Mutations in a minibinder against a DUF6294 domain-containing protein

Target, from Pseudonocardiaceae bacterium YIM PH 21723: MRHRFAIASTVAGLIMACVPPAAQAAPVVATMQATCAGRDSCVFVADRDYHAGDCTMFHGASWTLRTGRMVFEGTVTSSDDNDRWEMVVELLNEGGAVLGRVHNPDNLDERFVKQLPNNEDRYFWQAFGSFDNSWYQQTHTIQIRNKC

Starting 80-residue binder: SLTDRAKAISPDVKIEAMIVPTEDKEIVFYRFTSTDKATIEAIKKEVEALDNVDEDKLPIQKVGNTYYLAARLVFPAGAQ

Predicted structure:
């Protein structure tokens, strides 16, 4: 109920029959764990499908960290037309504290974005990111925040 | 190298690469980006001719006026 209060702000629309719901804009959070300390590279793998709105990221998606750089590869789809997957990638230490966000060097908004123009098509998604390499040895969890 | 071949096709192609060593192999992730589709198509043919490509689900994609291709090459450990 507490977190639904933020969603309840979209209920302020007695016009909800006339306006598409914006309540699905809240990010869906997923975490994956791996040990980066003592390794040249660190790989986080989705062991199940992840969902956000009408969209799916298929299992086997991977986030690989090395030397202050990240590569993400995954496959996404939507049951709706003209969707857009937004992904924020955070690195967490063993205690769950956020070390920082992985930057998208292709733009300044720190989000990774994939357009999903046609429903039911599967879109391969590769993205390169950067992060402060001083976080690498402390990283125990990758946290992704997804909107779609 | 694939980088040299891609630049020979078009010196303006954007090339990003990340080398990831594992216990017994080295994986190189590539992204090739150009506003010219023919450039990206030619690079894809070069990639397809290599014998060390991991070709899982790597189609040419378009965002706005920009085309891009991902490739993943696998080398034996110590090949670098």
């Amino acid at each position: 109920m507490r977190h639904r209060f933020a969603i309840a702000s979209t209920v302020a629309g007695l016009i909800m029959a006339c306006v598409p719901p914006a309540a699905q804009a809240a990010p869906v959070v997923a975490t994956m764990q791996a040990t980066c300390a003592g390794r040249d590279s660190c790989v986080f793998v989705a062991d199940r499908d992840y969902h956000a709105g009408d969209c799916t990221m298929f299992h086997g998606a991977s986030w690989t960290l090395r030397t202050g750089r990240m590569v993400f590869e995954g496959t996404v789809t939507s049951s709706d037309d003209n969707d857009r997957w937004e992904m924020v990638v955070e690195l967490l230490n063993e205690g769950g504290a956020v070390l920082g966000r992985v930057h998208n060097p292709d733009n300044l908004d720190e989000r990774f974005v994939k357009q999903l123009p046609n429903n039911e098509d599967r879109y391969f998604w590769q993205a390169f990111g950067s992060f402060d390499n001083s976080w690498y040895q402390q990283t125990h969890t990758i946290q992704i925040r997804n909107k779609c | 190298s694939l980088t040299d071949r891609a630049k020979a096709i078009s010196p303006d192609v954007k090339i990003e690469a990340m080398i990831v060593p594992t216990e017994d192999k080295e994986i190189v992730f590539y992204r090739f980006t150009s506003t010219d589709k023919a450039t990206i198509e030619a690079i894809k043919k070069e990639v397809e001719a290599l014998d060390n490509v991991d070709e899982d689900k790597l189609p040419i994609q378009k965002v706005g006026n920009t085309y891009y291709l991902a490739a993943r090459l696998v080398f034996p450990a110590g090949a670098q």

The site lay mainly on the target's strands, with loop residues such as S41 and D106 contributing. The binder's first strand made backbone hydrogen bonds to target S41, R66 and R69 and laid M18 against the stretch from T64 to V71. Its other strands met target E73, K114, F124, Q126 and F128. All structures and effects on binding described here were computed, and none was measured. Each mutant was made from, and compared with, the best design so far, called the working design.

1. Q61M changed a third-strand glutamine that hydrogen-bonded to target K114 and to the backbone of F124, while resting against F124. Predicted binding was much weaker. Methionine kept only the packing, and binder P21 lost its backbone bond to target S41. The position probably needed a polar partner for K114, which methionine could not supply.

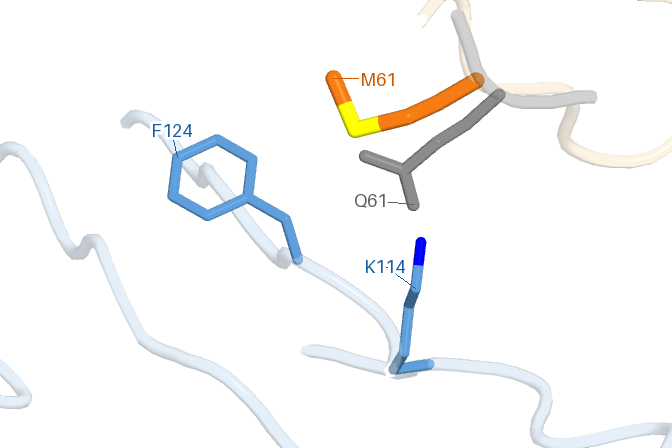
Q61M is shown with target K114 and F124; in the close-ups, old side chains are gray, new ones orange and target residues blue. Only one of the repeated predictions is pictured each time, with dashes for its possible hydrogen bonds; only those that persist from model to model count as bonds in the text.

2. Y30N replaced a second-strand tyrosine whose backbone bonded to target Q126. The modelled interface was essentially unchanged, and the mutation was not retained. Asparagine made the same bond, suggesting that the main chain mattered here more than the ring.

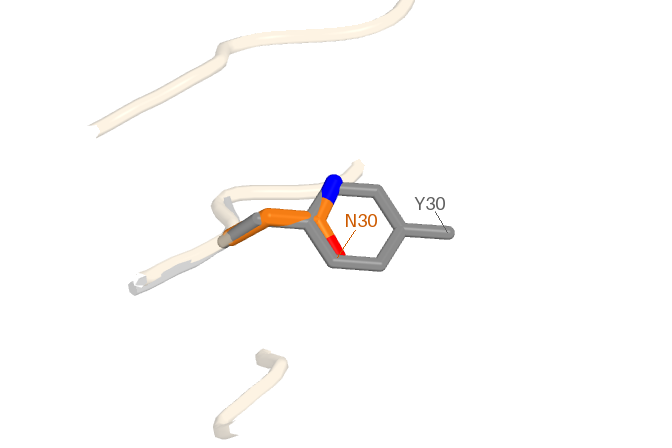
Y30N is shown alone, with no target residue near enough to be drawn.

3. F29L altered the neighbouring phenylalanine, which lay against target V71, E73 and F128. The modelled interaction became far weaker, and the binder could no longer be placed reliably. Leucine is also hydrophobic, so the size and flat shape of the ring may have been needed to cover this patch.

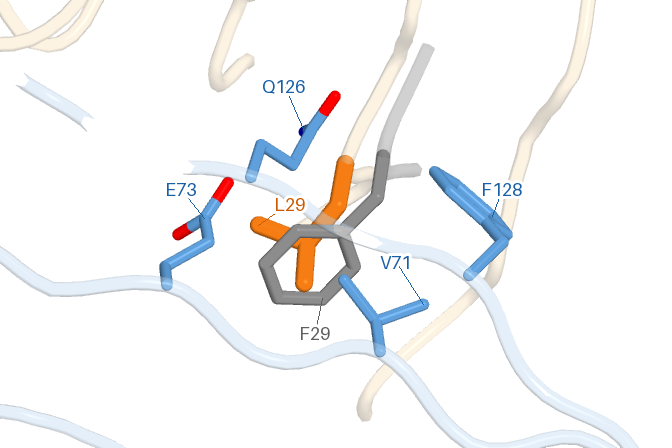
F29L is shown with target V71, E73, Q126 and F128.

4. P59A replaced a third-strand proline that had no consistent target contact. The modelled interface improved, and this mutant became the working design. A59 packed against target F124, and binder K57 reached both E73 and F124. Binder L58 left F124, while the bonds from Q61 to the F124 backbone and from P21 to S41 disappeared. Removing proline's constraint may have let the strand settle more favorably against the aromatic ring.

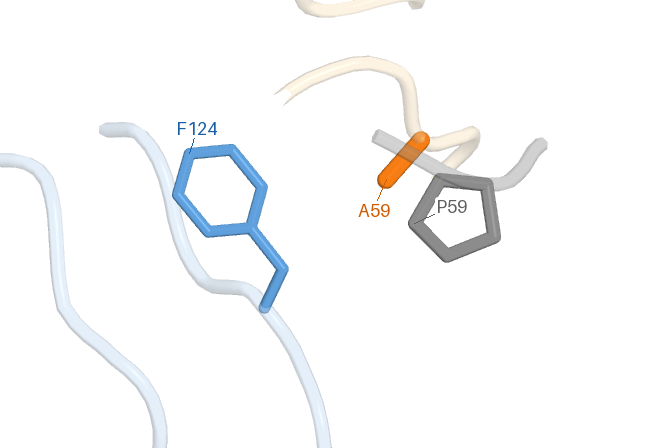
P59A is shown with target F124.

5. E16Q and F29A were combined. In the working design, first-strand E16 rested on target F128, and F29 on V71 and E73. Predicted binding was weaker. Q16 stayed on F128, but A29 only grazed the target. Binder M18 packed more widely, whereas the I19–R66, K57–E73 and A59–F124 contacts from binder to target were lost. Removal of the ring was a plausible cause, although the mutations were not separated.

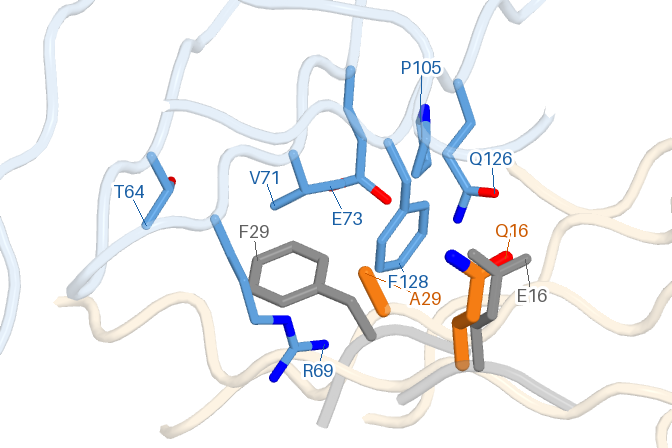
F29A and E16Q are shown with target T64, R69, V71, E73, P105, Q126 and F128.

6. A70E and A71W changed adjacent fourth-strand alanines, the first packed against target Q126 and the second only brushing it. The modelled interface deteriorated sharply, leaving no dependable binding geometry. Either larger side chain might have crowded the interface or disturbed the binder's fold.

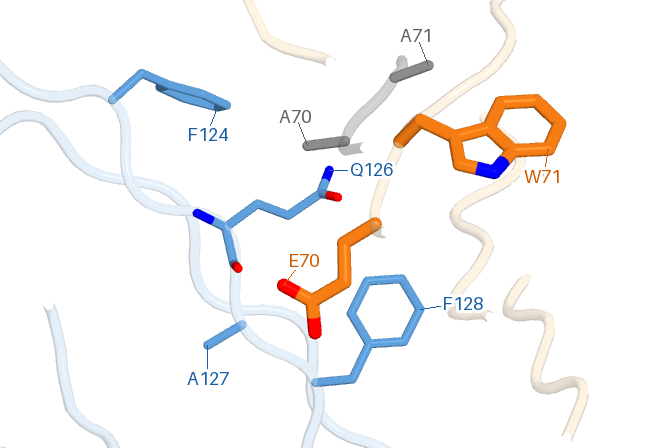
A70E and A71W are shown with target F124, Q126, A127 and F128.

7. Y68H exchanged a fourth-strand tyrosine that lay against target D106. The modelled interaction grew stronger, and H68 joined A59 in the working design. Histidine made only marginal contact with D106. A smaller polar ring may have suited the acidic loop, but no new contact explained the gain.

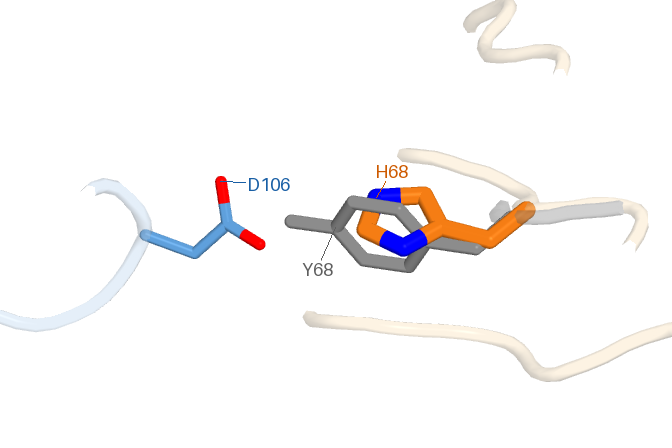
Y68H is shown with target D106.

8. A17K and R31Q were introduced together. First-strand A17 made a backbone bond to target R69, while second-strand R31 formed a salt bridge with D106 and packed on F128. Predicted binding weakened. K17 lost the backbone bond; Q31 kept F128 but traded the salt bridge for a hydrogen bond to Q126. Binder E16 gained a salt bridge with target R69, and M18 reached R66. Either lost interaction could have outweighed these additions.

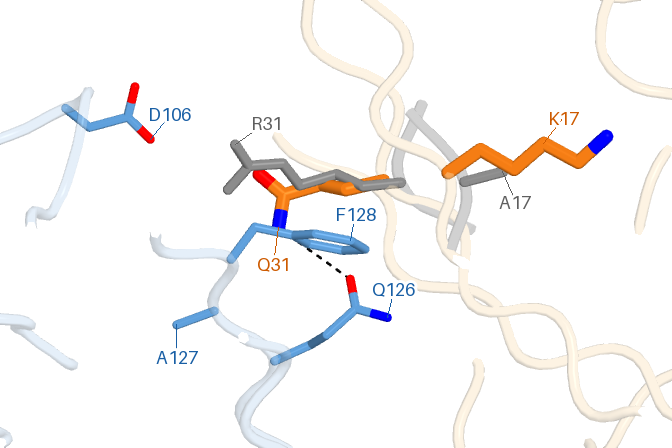
R31Q and A17K are shown with target D106, Q126, A127 and F128.

9. V20R and R31E changed a first-strand valine in slight contact with target S41, T64 and R66, and the arginine paired with D106. The modelled interaction was much weaker. R20 packed against and hydrogen-bonded to target T64, while E31 retained only F128. Binder E16 paired with target R69 and M18 packed more widely, but A59 left F124. Placing an acid near D106 was probably unfavorable, though R20 may also have contributed.

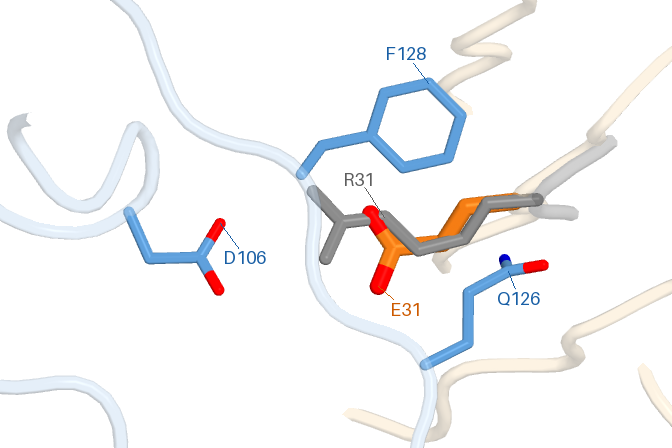
R31E is shown with target D106, Q126 and F128.

10. E16I and V20Y replaced the glutamate on target F128 and the valine near S41, T64 and R66. The modelled interface deteriorated greatly. I16 remained on F128. Y20 spread over target S41, T64, L65, R66, R69 and V71 and bonded to the backbone of M70 and V71. Meanwhile binder M18 lost T64 and V71, and A17 lost its bond to R69. Tyrosine may have displaced the methionine, although its effect could not be separated from that of I16.

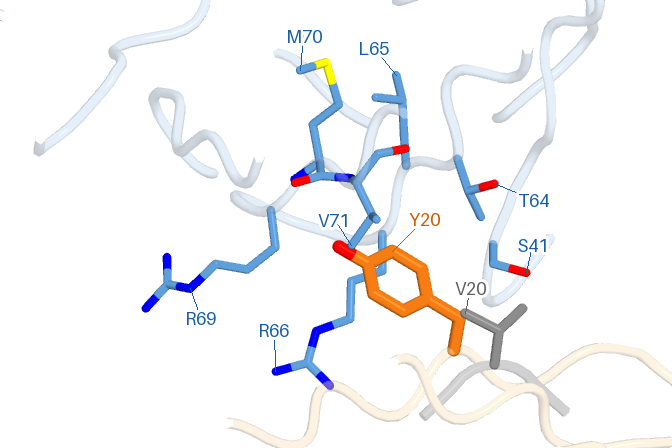
V20Y is shown with target S41, T64, L65, R66, R69, M70 and V71.

11. I19L and R72A altered a first-strand isoleucine, backbone-bonded to target R66, and a fourth-strand arginine, salt-bridged to E73. Predicted binding fell steeply. L19 preserved the backbone bond, but A72 had no lasting target contact. Binder K14 paired with target D106, and M18 added R66 and F128. The missing bridge to E73 was the likelier cause, though it was not isolated here.

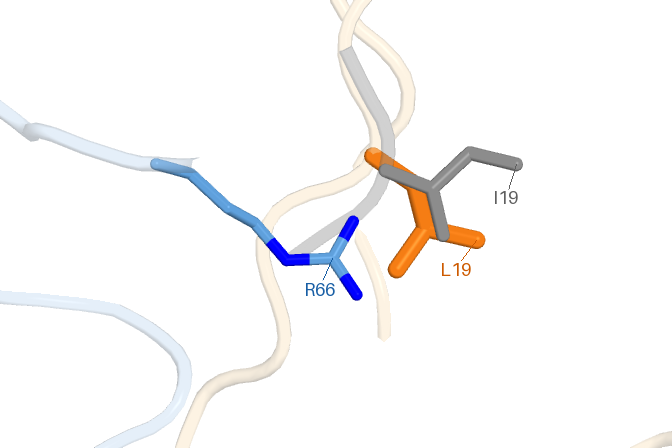
I19L is shown with target R66.

12. E16L, on its own, changed the glutamate resting on target F128. The modelled interaction weakened. Leucine kept that contact and binder F29 also reached F128, but A59 came away from F124. The local contacts did not explain the decline; glutamate may have offered a favorable charge near target R69.

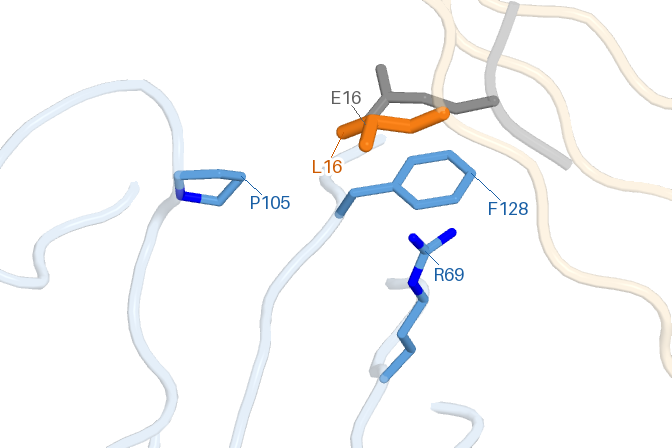
E16L is shown with target R69, P105 and F128.

13. M18D replaced the first-strand methionine lying across target T64, R69 and V71. Predicted binding was far weaker. Aspartate touched V71 and formed a salt bridge with R66, but left T64 and R69. Binder P21 gained target D40 and S41, and F29 reached T64, while A17 lost its bond to R69. A short, charged side chain was apparently a poor substitute for a long nonpolar one, even with a countercharge available.

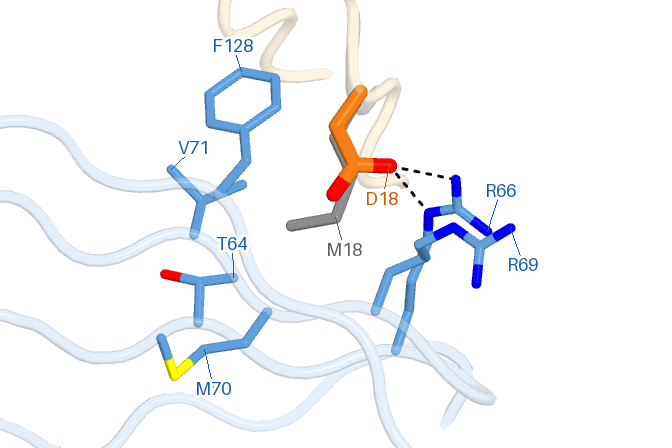
M18D is shown with target T64, R66, R69, M70, V71 and F128.

14. Q61D changed the glutamine hydrogen-bonded to target K114. Predicted binding stayed about level, and the working design kept Q61. Aspartate packed against K114 and formed a salt bridge with it. Together with Q61M, this suggested that a polar partner for the lysine mattered, with little benefit from a full charge.

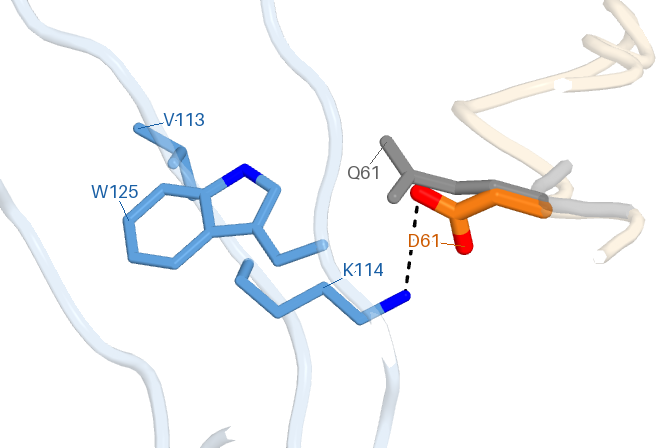
Q61D is shown with target V113, K114 and W125.

15. R31N was a lone substitution of the arginine that bridged to target D106 and lay on F128. The modelled interface deteriorated markedly. Asparagine kept F128 and bonded to Q126, while binder K14 paired with D106 and M18 added R66 and M70. Glutamine, glutamate and asparagine had all preserved the F128 contact, pointing to arginine's charge and reach toward D106 as the missing features.

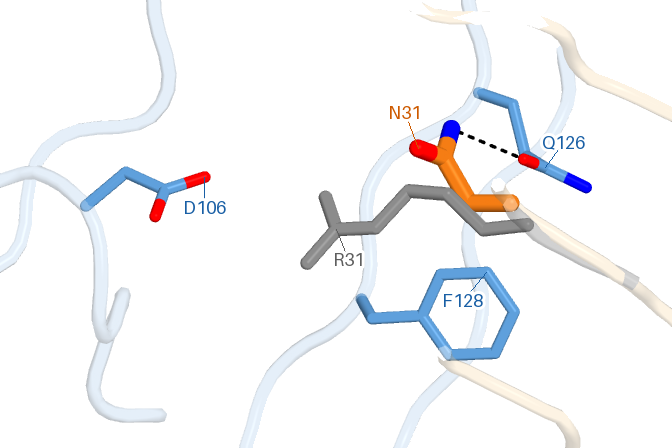
R31N is shown with target D106, Q126 and F128.

16. A17V and F29E changed the alanine backbone-bonded to target R69 and the ring covering V71 and E73. The modelled interaction was far weaker, and no trustworthy arrangement of the complex emerged. Glutamate would have put a negative charge beside E73 in place of an aromatic surface, a plausible penalty, although the share of V17 was unknown.

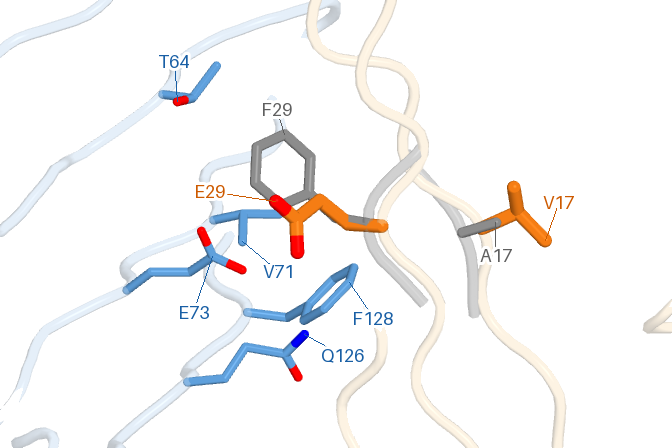
F29E and A17V are overlaid on the earlier design's pose, with target T64, V71, E73, Q126 and F128.

17. F29Y and R72I altered both the ring on target V71 and E73 and the arginine paired with E73. Predicted binding was much weaker. Y29 kept its packing, added Q126 and F128, and hydrogen-bonded to E73, whereas I72 only skimmed the target. Binder K57 bridged to E73, and M18 reached R66. As with R72A, losing the arginine was a likely cause, so the merit of tyrosine remained unresolved.

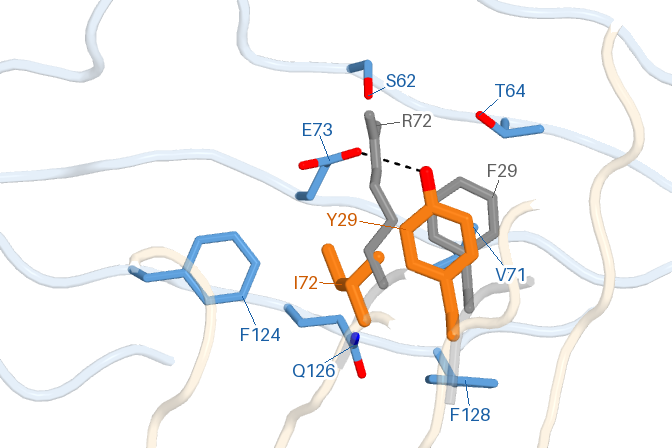
F29Y and R72I are shown with target S62, T64, V71, E73, F124, Q126 and F128.

18. I19P and V74T replaced the isoleucine backbone-bonded to target R66 and a fourth-strand valine without a persistent target contact. The modelled interface improved, and both mutations entered the working design. P19 kept the bond, T74 still had no regular contact, and binder M18 extended onto target L65 and R66. Proline, whose carbonyl can still accept a hydrogen bond, may have held the strand in a favorable shape, but neither mutation was tested alone.

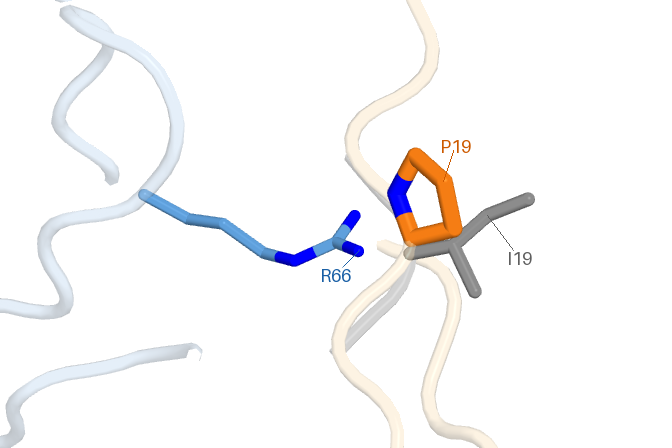
I19P is shown with target R66.

19. R72E reversed the charge of the residue salt-bridged to target E73. Predicted binding dropped sharply, and the binder's placement became uncertain. Repulsion between the glutamates was the probable reason, consistent with the declines in both double mutants that lacked R72.

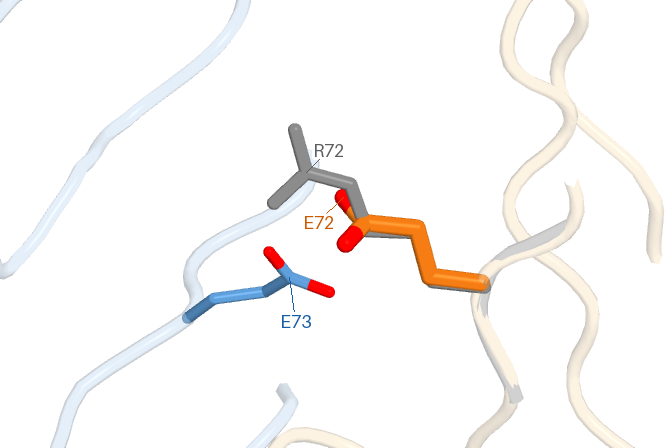
R72E is overlaid on the earlier design's pose, with target E73.

The best design was mutant 18, carrying I19P, P59A, Y68H and V74T. Its interface was modelled with confidence, and its predicted binding was far stronger than that of the starting binder.

Final sequence: SLTDRAKAISPDVKIEAMPVPTEDKEIVFYRFTSTDKATIEAIKKEVEALDNVDEDKLAIQKVGNTYHLAARLTFPAGAQ

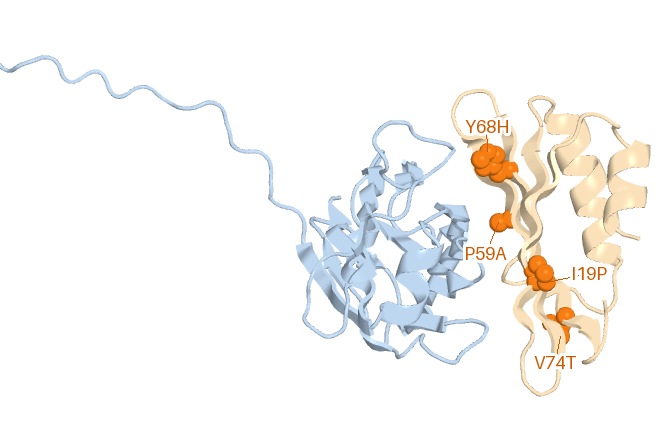
The final complex is shown with the target pale blue, the binder pale orange and the side chains that differ from the start as orange spheres.

For this target, the predictions favored an interface carried by binder M18, F29, R31 and R72: a long nonpolar side chain across target T64, L65, R66, R69 and V71, an aromatic ring over V71 and E73, and arginines reaching D106 and E73. They also favored a polar partner for target K114 at binder position 61, alanine over proline at 59 beside F124, histidine over tyrosine at 68, retention of E16, and P19 with T74 as a pair. Binder positions 17, 19 and 30 supplied backbone bonds to target R69, R66 and Q126.

The predictions argued against removing either arginine, shrinking F29, putting an acid at binder position 18, or making 61 nonpolar. Larger residues at 17, 20, 70 and 71 also fared poorly, although only in double mutants. New salt bridges and hydrogen bonds did not make up for lost central contacts in the modelled interface.